Student: What is the target, and where does the binder sit?

Tutor: It is a YD repeat-containing protein from Williamwhitmania taraxaci, possibly just one domain. The site spans a largely hydrophobic helix and neighbouring strands and loops rich in tyrosines and charged residues. All structures and binding outcomes here are predictions from modelling, not measurements.

Student: The target sequence is: MFLKIRTMRFYYIIAVLLLTALSLSGQSKKKIRAAEIQVKITWKIDYVGGQEVKRKEKEETFTTSGEIAEYIEYENDGSTKSHIKYTYSAEDNLLKEVTLDKNGSVEQTIEYTYKGKLKTEKRTLNPKGIPISKKLYEYKFFK

The starting 64-residue minibinder is: QPPSPEQREFIRQALLIVKAKLAADGENLNDDDFSPDQRRAFSGVLKERFGMSDDDIKSLLAEV

Structure prediction before any mutation:
């Protein structure tokens, strides 16, 4: 009983942190759209022996609606740590997500289809473009 | 440093709680997927607070 109660509180503390991050991200997205930011580059400057060493830490590209279109994060040595491209419909429904490896080759593709705003299919493709899994979403309506 | 297996399970359970909350609020109608913005926000917390690598985060988010 006591251990289960403490475990439940610990889960909720982490969940609160995650929900707070979502709230801050939503505020950031609105600012990006309003400022018409297309690319945001995060530079890191280290001081080594009194000399500035400047490196790109992150590069984020946005759609005109403020949705993330491309995300690149870099290792300290300048190699790619993470690289993802996103494609949206005119209605801002996420259509495709492409994860790239360090060499710029496709590691994974996820594709989505919709009926209106409702997602109907999600496909995961391997680097060769072969589907390795699929989810179908079926909806039944009161009418 | 990376989370222990126990800490990782706590984080996984917290992500399920967040997913359920989002569904209850009428967001993420297909409750098995977080949006790109949501995943970026979670990754920030998971890296900064829990020392997770990008591979660990990708694996964890795929489980929920």
């Amino acid at each position: 009983m006591f251990l289960k109660i403490r475990t439940m509180r610990f889960y909720y503390i982490i969940a609160v942190l995650l929900l707070t991050a979502l709230s801050l991200s939503g505020q950031s997205k609105k600012k990006i759209r309003a400022a018409e930011i297309q690319v945001k580059i995060t530079w890191k400057i280290d001081y080594v022996g009194g000399q500035e060493v400047k490196r790109k830490e992150k590069e984020e590209t946005f759609t005109t609606s403020g949705e993330i279109a491309e995300y690149i994060e870099y290792e300290n040595d300048g190699s790619t740590k993470s690289h993802i491209k996103y494609t949206y419909s005119a209605e801002d429904n996420l259509l495709k997500e492409v994860t790239l490896d360090k060499n710029g080759s496709v590691e994974q593709t996820i594709e989505y289809t919709y009926k209106g705003k409702l997602k109907t299919e999600k496909r995961t493709l391997n680097p060769k473009g072969i589907p390795i899994s699929k989810k179908l979403y079926e909806y039944k309506f009161f009418k | 440093q990376p989370p222990s297996p126990e800490q990782r399970e706590f984080i996984r359970q917290a992500l399920l709680i967040v997913k359920a909350k989002l569904a209850a609020d009428g967001e993420n109608l297909n409750d098995d997927d977080f949006s790109p913005d949501q995943r970026r926000a979670f990754s920030g917390v998971l890296k900064e607070r829990f020392g997770m690598s990008d591979d660990d985060i990708k694996s964890l988010l795929a489980e929920v």

Each trial changes the parent, the best design so far. In the binder's first helix, Lys21 rests against target Leu19. Where does K21Q stand?

Tutor: Behind the parent in predicted binding. Glutamine still meets Leu19, so lysine's charge or longer hydrocarbon stretch may matter.

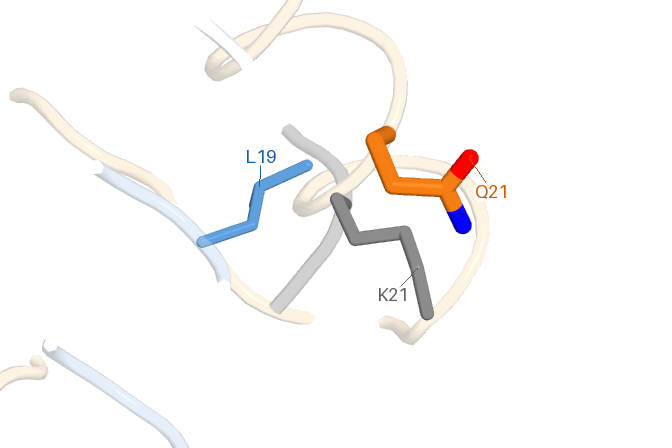
K21Q beside target Leu19, with the old side chain gray, the new one orange and target residues blue, as in all close-ups. The close-ups each come from a single predicted structure, whose polar contacts are dashed; the text goes by what most predictions agree on, which may be fewer bonds.

Student: In that helix, binder Ile17 touches target Tyr11, Tyr12 and Ala15. Does I17V make a better or worse binder?

Tutor: Neither; it is predicted to be comparable. The shorter valine loses Tyr12 but keeps the others, which apparently suffice.

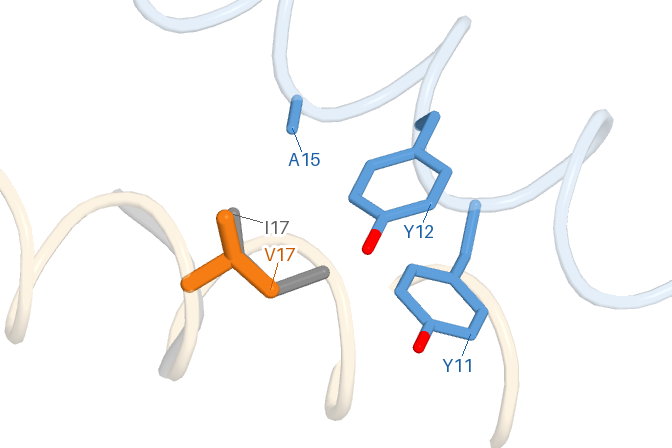
I17V with target Tyr11, Tyr12 and Ala15.

Student: Arg40, in the binder's second helix, forms a salt bridge with target Glu60 and touches Ile68. Should R40K enhance or reduce affinity?

Tutor: A large reduction is expected. Lysine trades both partners for target Tyr71, so keeping the positive charge is evidently not enough.

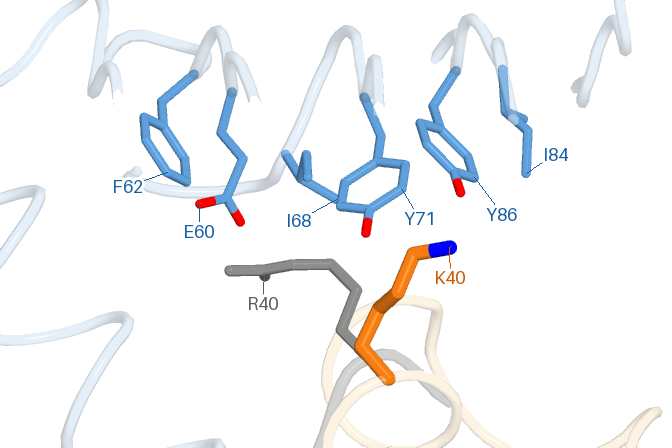
R40K with target Glu60, Ile68, Tyr71 and Tyr86.

Student: Pro36, early in that helix, lies against target Tyr86 and Leu94. Is P36K neutral?

Tutor: No, it is predicted to be very detrimental, and the binder cannot be placed reliably. A flexible, charged chain probably suits this hydrophobic spot poorly.

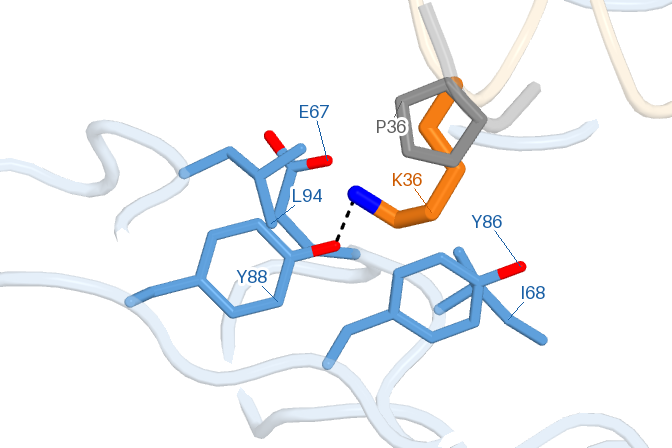
P36K with target Ile68, Tyr86 and Leu94.

Student: Ile11, in the binder's first helix, just grazes target Ile14. Where does I11G rank?

Tutor: Behind the parent, as modelled. Glycine makes no lasting target contact, and may loosen the binder's helix or core.

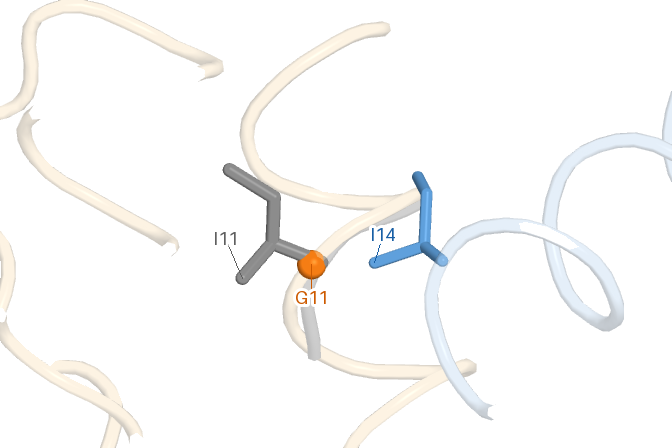
I11G with target Ile14.

Student: Arg49, in the binder's second helix, only brushes target Leu17. Is R49V better or worse?

Tutor: Predicted binding stays comparable. Valine has no stable contact, suggesting that the light touch contributes little.

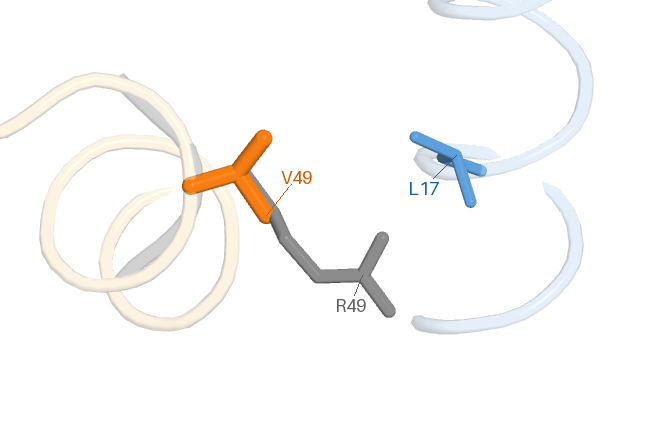
R49V with target Leu17.

Student: Back to binder Arg40, with its target partners Glu60 and Ile68. Is R40H affinity-enhancing or reducing?

Tutor: It is expected to be enhancing, and becomes the parent. Histidine meets target Tyr71 and hydrogen-bonds to Tyr86. Lysine also reached Tyr71 and lost Glu60, so the compact ring and its hydrogen bond probably make the difference.

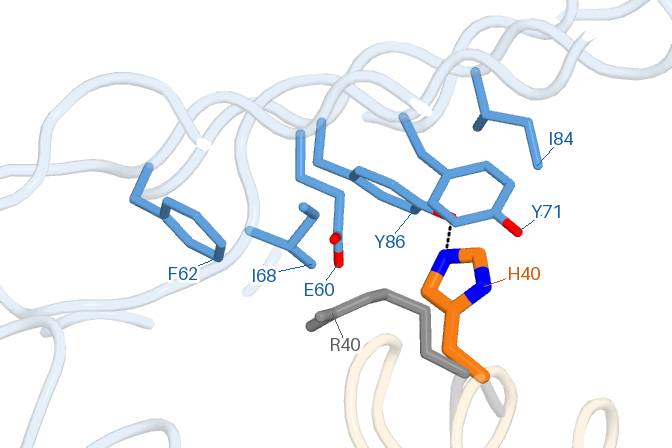
R40H with target Glu60, Ile68, Tyr71 and Tyr86.

Student: Binder Ile11 now sits against target Ile14. Is I11W neutral?

Tutor: No, the predicted loss is large. Tryptophan keeps that contact, but binder Phe50 moves from target Ile14 to Leu17, suggesting crowding. Considering glycine too, a medium-sized side chain seems best.

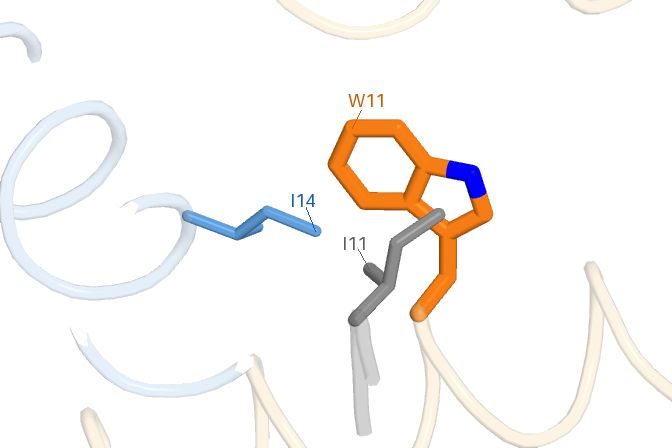
I11W with target Ile14.

Student: Leu22, in the binder's first helix, touches the target's own Leu22. How does L22K compare?

Tutor: It falls behind the parent in the prediction. The contact survives, so the cost may come from putting charge among hydrophobic side chains.

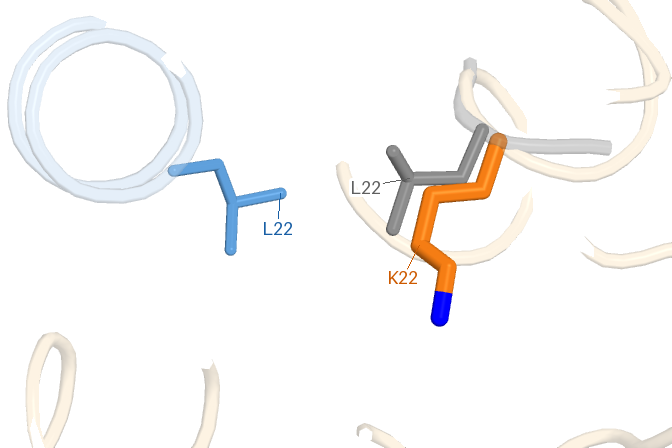
L22K with target Leu22.

Student: Ala41, in the binder's second helix, nestles against target Ala21. Does A41F give a better or worse binder?

Tutor: A much worse one, computationally. Phenylalanine reaches target Leu22 and Ser25 as well, but its bulk probably strains the close fit between the helices.

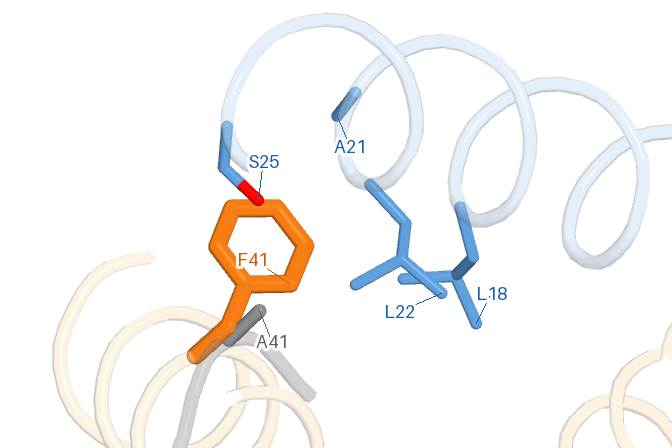
A41F with target Ala21, Leu22 and Ser25.

Student: Asp33, in a binder loop, forms salt bridges with target Lys119 and Lys122. What should D33R do to affinity?

Tutor: It is expected to reduce it. Arginine loses those bridges and merely skims target Tyr112; the lysines presumably disfavor another positive charge.

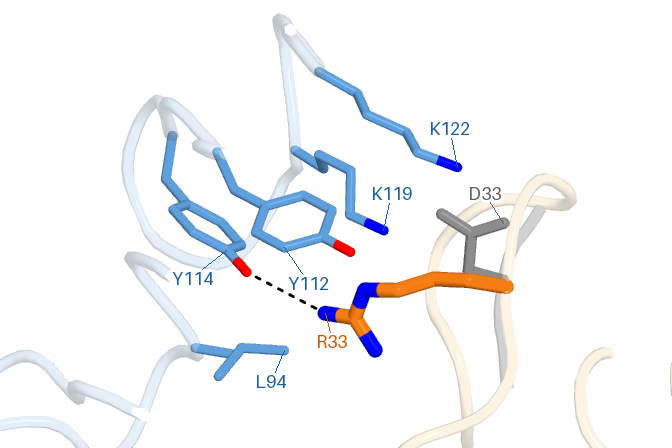
D33R with target Tyr112, Lys119 and Lys122.

Student: Returning to binder Pro36, against target Tyr86 and Leu94, is P36D neutral?

Tutor: No, it is strongly detrimental in the model, with no trustworthy placement. Both charges fare badly, so proline's nonpolar ring or backbone rigidity likely matters.

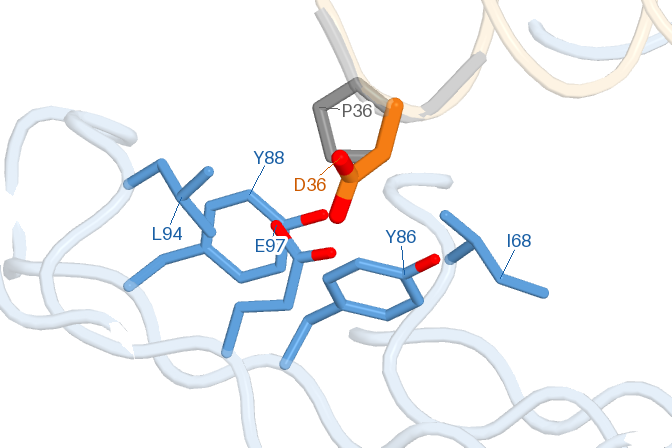
P36D laid onto the parent's pose, with target Tyr86, Leu94 and Glu97.

Student: Phe50, in the binder's second helix, leans on target Ile14. Where does F50L stand?

Tutor: Far behind the parent in predicted binding. Leucine still touches Ile14, so the contacts hardly explain it; perhaps the larger ring fills the space better.

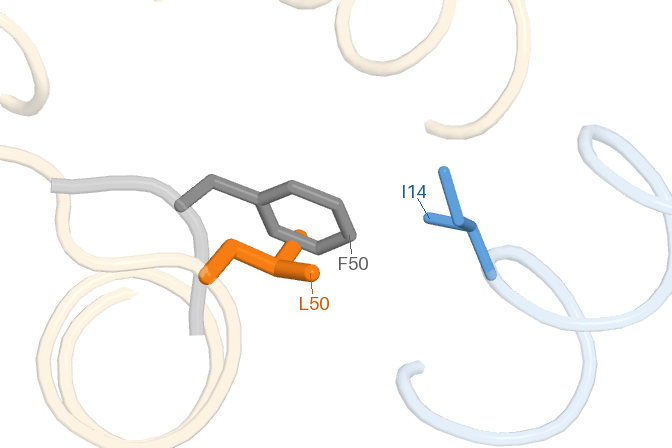
F50L with target Ile14.

Student: Phe42, in the same helix, contacts target Leu18 and Leu22. Is F42R better or worse?

Tutor: It is a better binder by prediction, and becomes the parent. Arginine only grazes those leucines. Elsewhere, binder Asp32 gains a salt bridge to target Lys122 and a backbone hydrogen bond to Lys119, and binder Asp37 gains one to target Ser25. The binder may settle differently, but these bonds also appear in poorer variants, so the cause is uncertain.

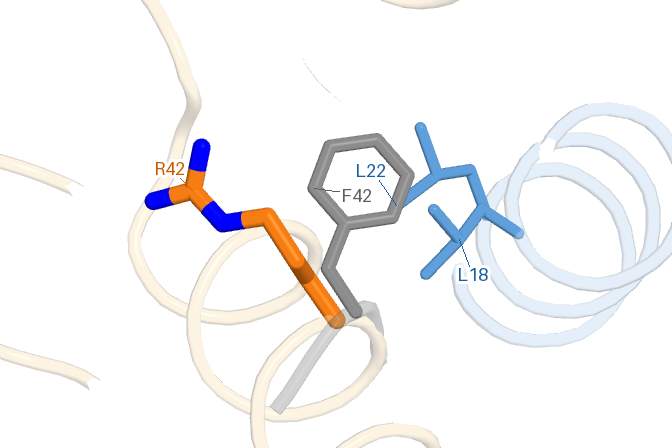
F42R with target Leu18 and Leu22.

Student: Nearby, binder Arg39 pairs with target Glu97 and hydrogen-bonds to Tyr112. Is R39K enhancing or reducing?

Tutor: It is expected to be neither, so the parent stays. Lysine keeps only the salt bridge, suggesting that the charge matters more than the hydrogen bond.

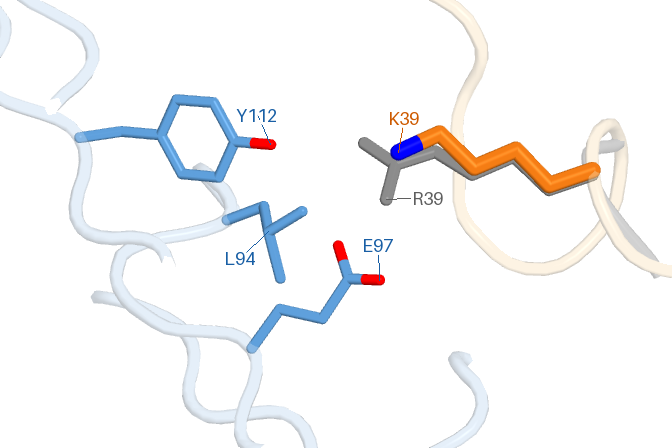
R39K with target Glu97 and Tyr112.

Student: Asp37, early in the binder's second helix, bonds to target Ser25 and Lys29, though it is near negatively charged Glu67. Is D37P neutral?

Tutor: No, predicted binding drops sharply. Proline touches target Ile68 instead. The lost hydrogen bonds and salt bridge probably outweigh any relief from repulsion.

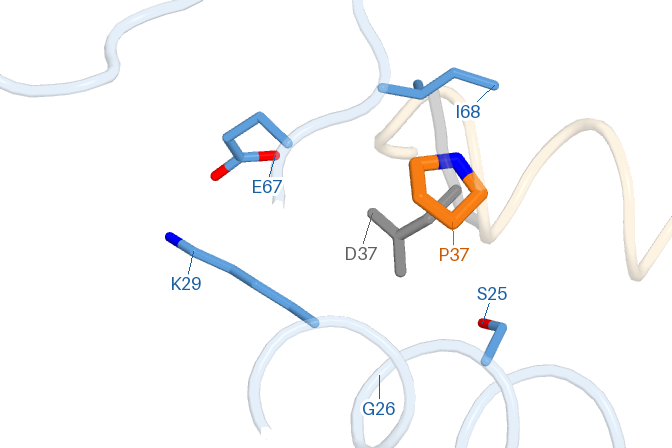
D37P with target Ser25, Lys29, Glu67 and Ile68.

Student: Consider binder Ala41 again, against target Ala21. How does A41M rank?

Tutor: Far behind the parent, as computed. Methionine adds target Ser25, yet even a flexible chain seems too large here.

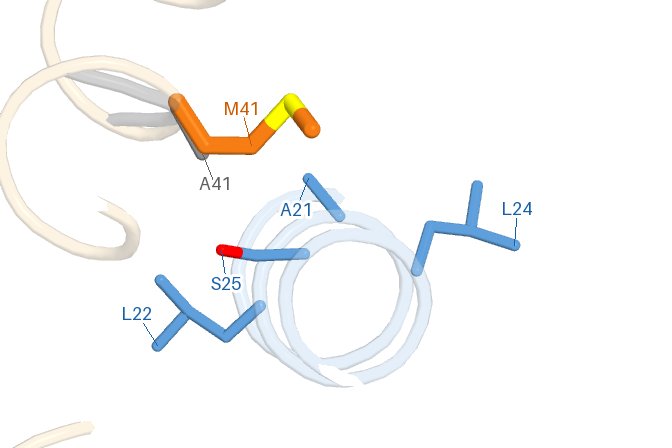
A41M with target Ala21 and Ser25.

Student: Lys58, in the binder's third helix, has no persistent target contact in this parent. Is K58R better or worse?

Tutor: Neither; modelled binding is comparable. Arginine finds no steady partner either, which probably explains the indifference.

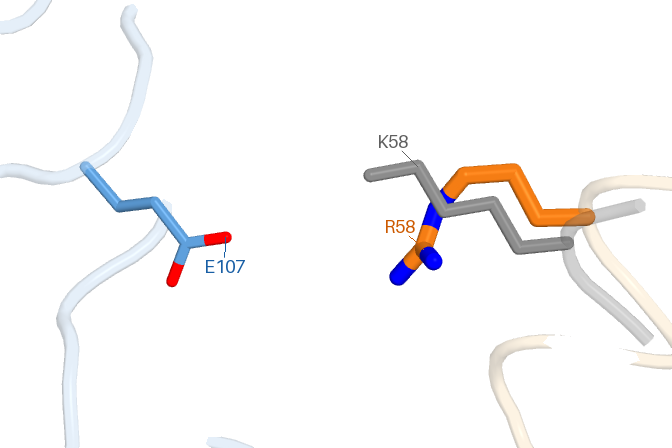
K58R with target Glu107.

Student: Which design comes out best?

Tutor: R40H/F42R, predicted to bind far better than the start, with a confidently modelled interface.

Its sequence is: QPPSPEQREFIRQALLIVKAKLAADGENLNDDDFSPDQRHARSGVLKERFGMSDDDIKSLLAEV

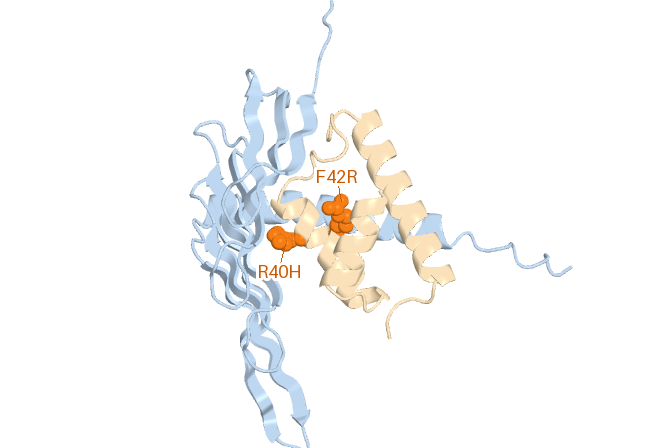
The final complex, with the target pale blue, the binder pale orange and the changed side chains, His40 and Arg42, as orange spheres.

Student: What does this target want from a binder?

Tutor: Along the target helix, the predictions favor a close hydrophobic fit. Binder Phe10, Ala14, Leu15, Ile17 and Val18 cover it, though of these only position 17 is varied. They also favor keeping Ile11, Lys21, Leu22, Phe50 and a small residue at 41, while position 42 does better with arginine than phenylalanine.

Against the strands, they favor binder Pro36 on target Tyr86 and Leu94, and binder His40 between target Tyr71 and Tyr86. Charges should complement the target: acidic residues at binder positions 32, 33 and 37 facing its lysines, and a basic one at 39 facing its Glu97.

Binder positions 17, 39, 49 and 58 tolerate the changes tried. The predictions argue against charge at 22 or 36, bulk at 41, glycine or tryptophan at 11, glutamine at 21, arginine at 33, proline at 37, lysine at 40 and leucine at 50.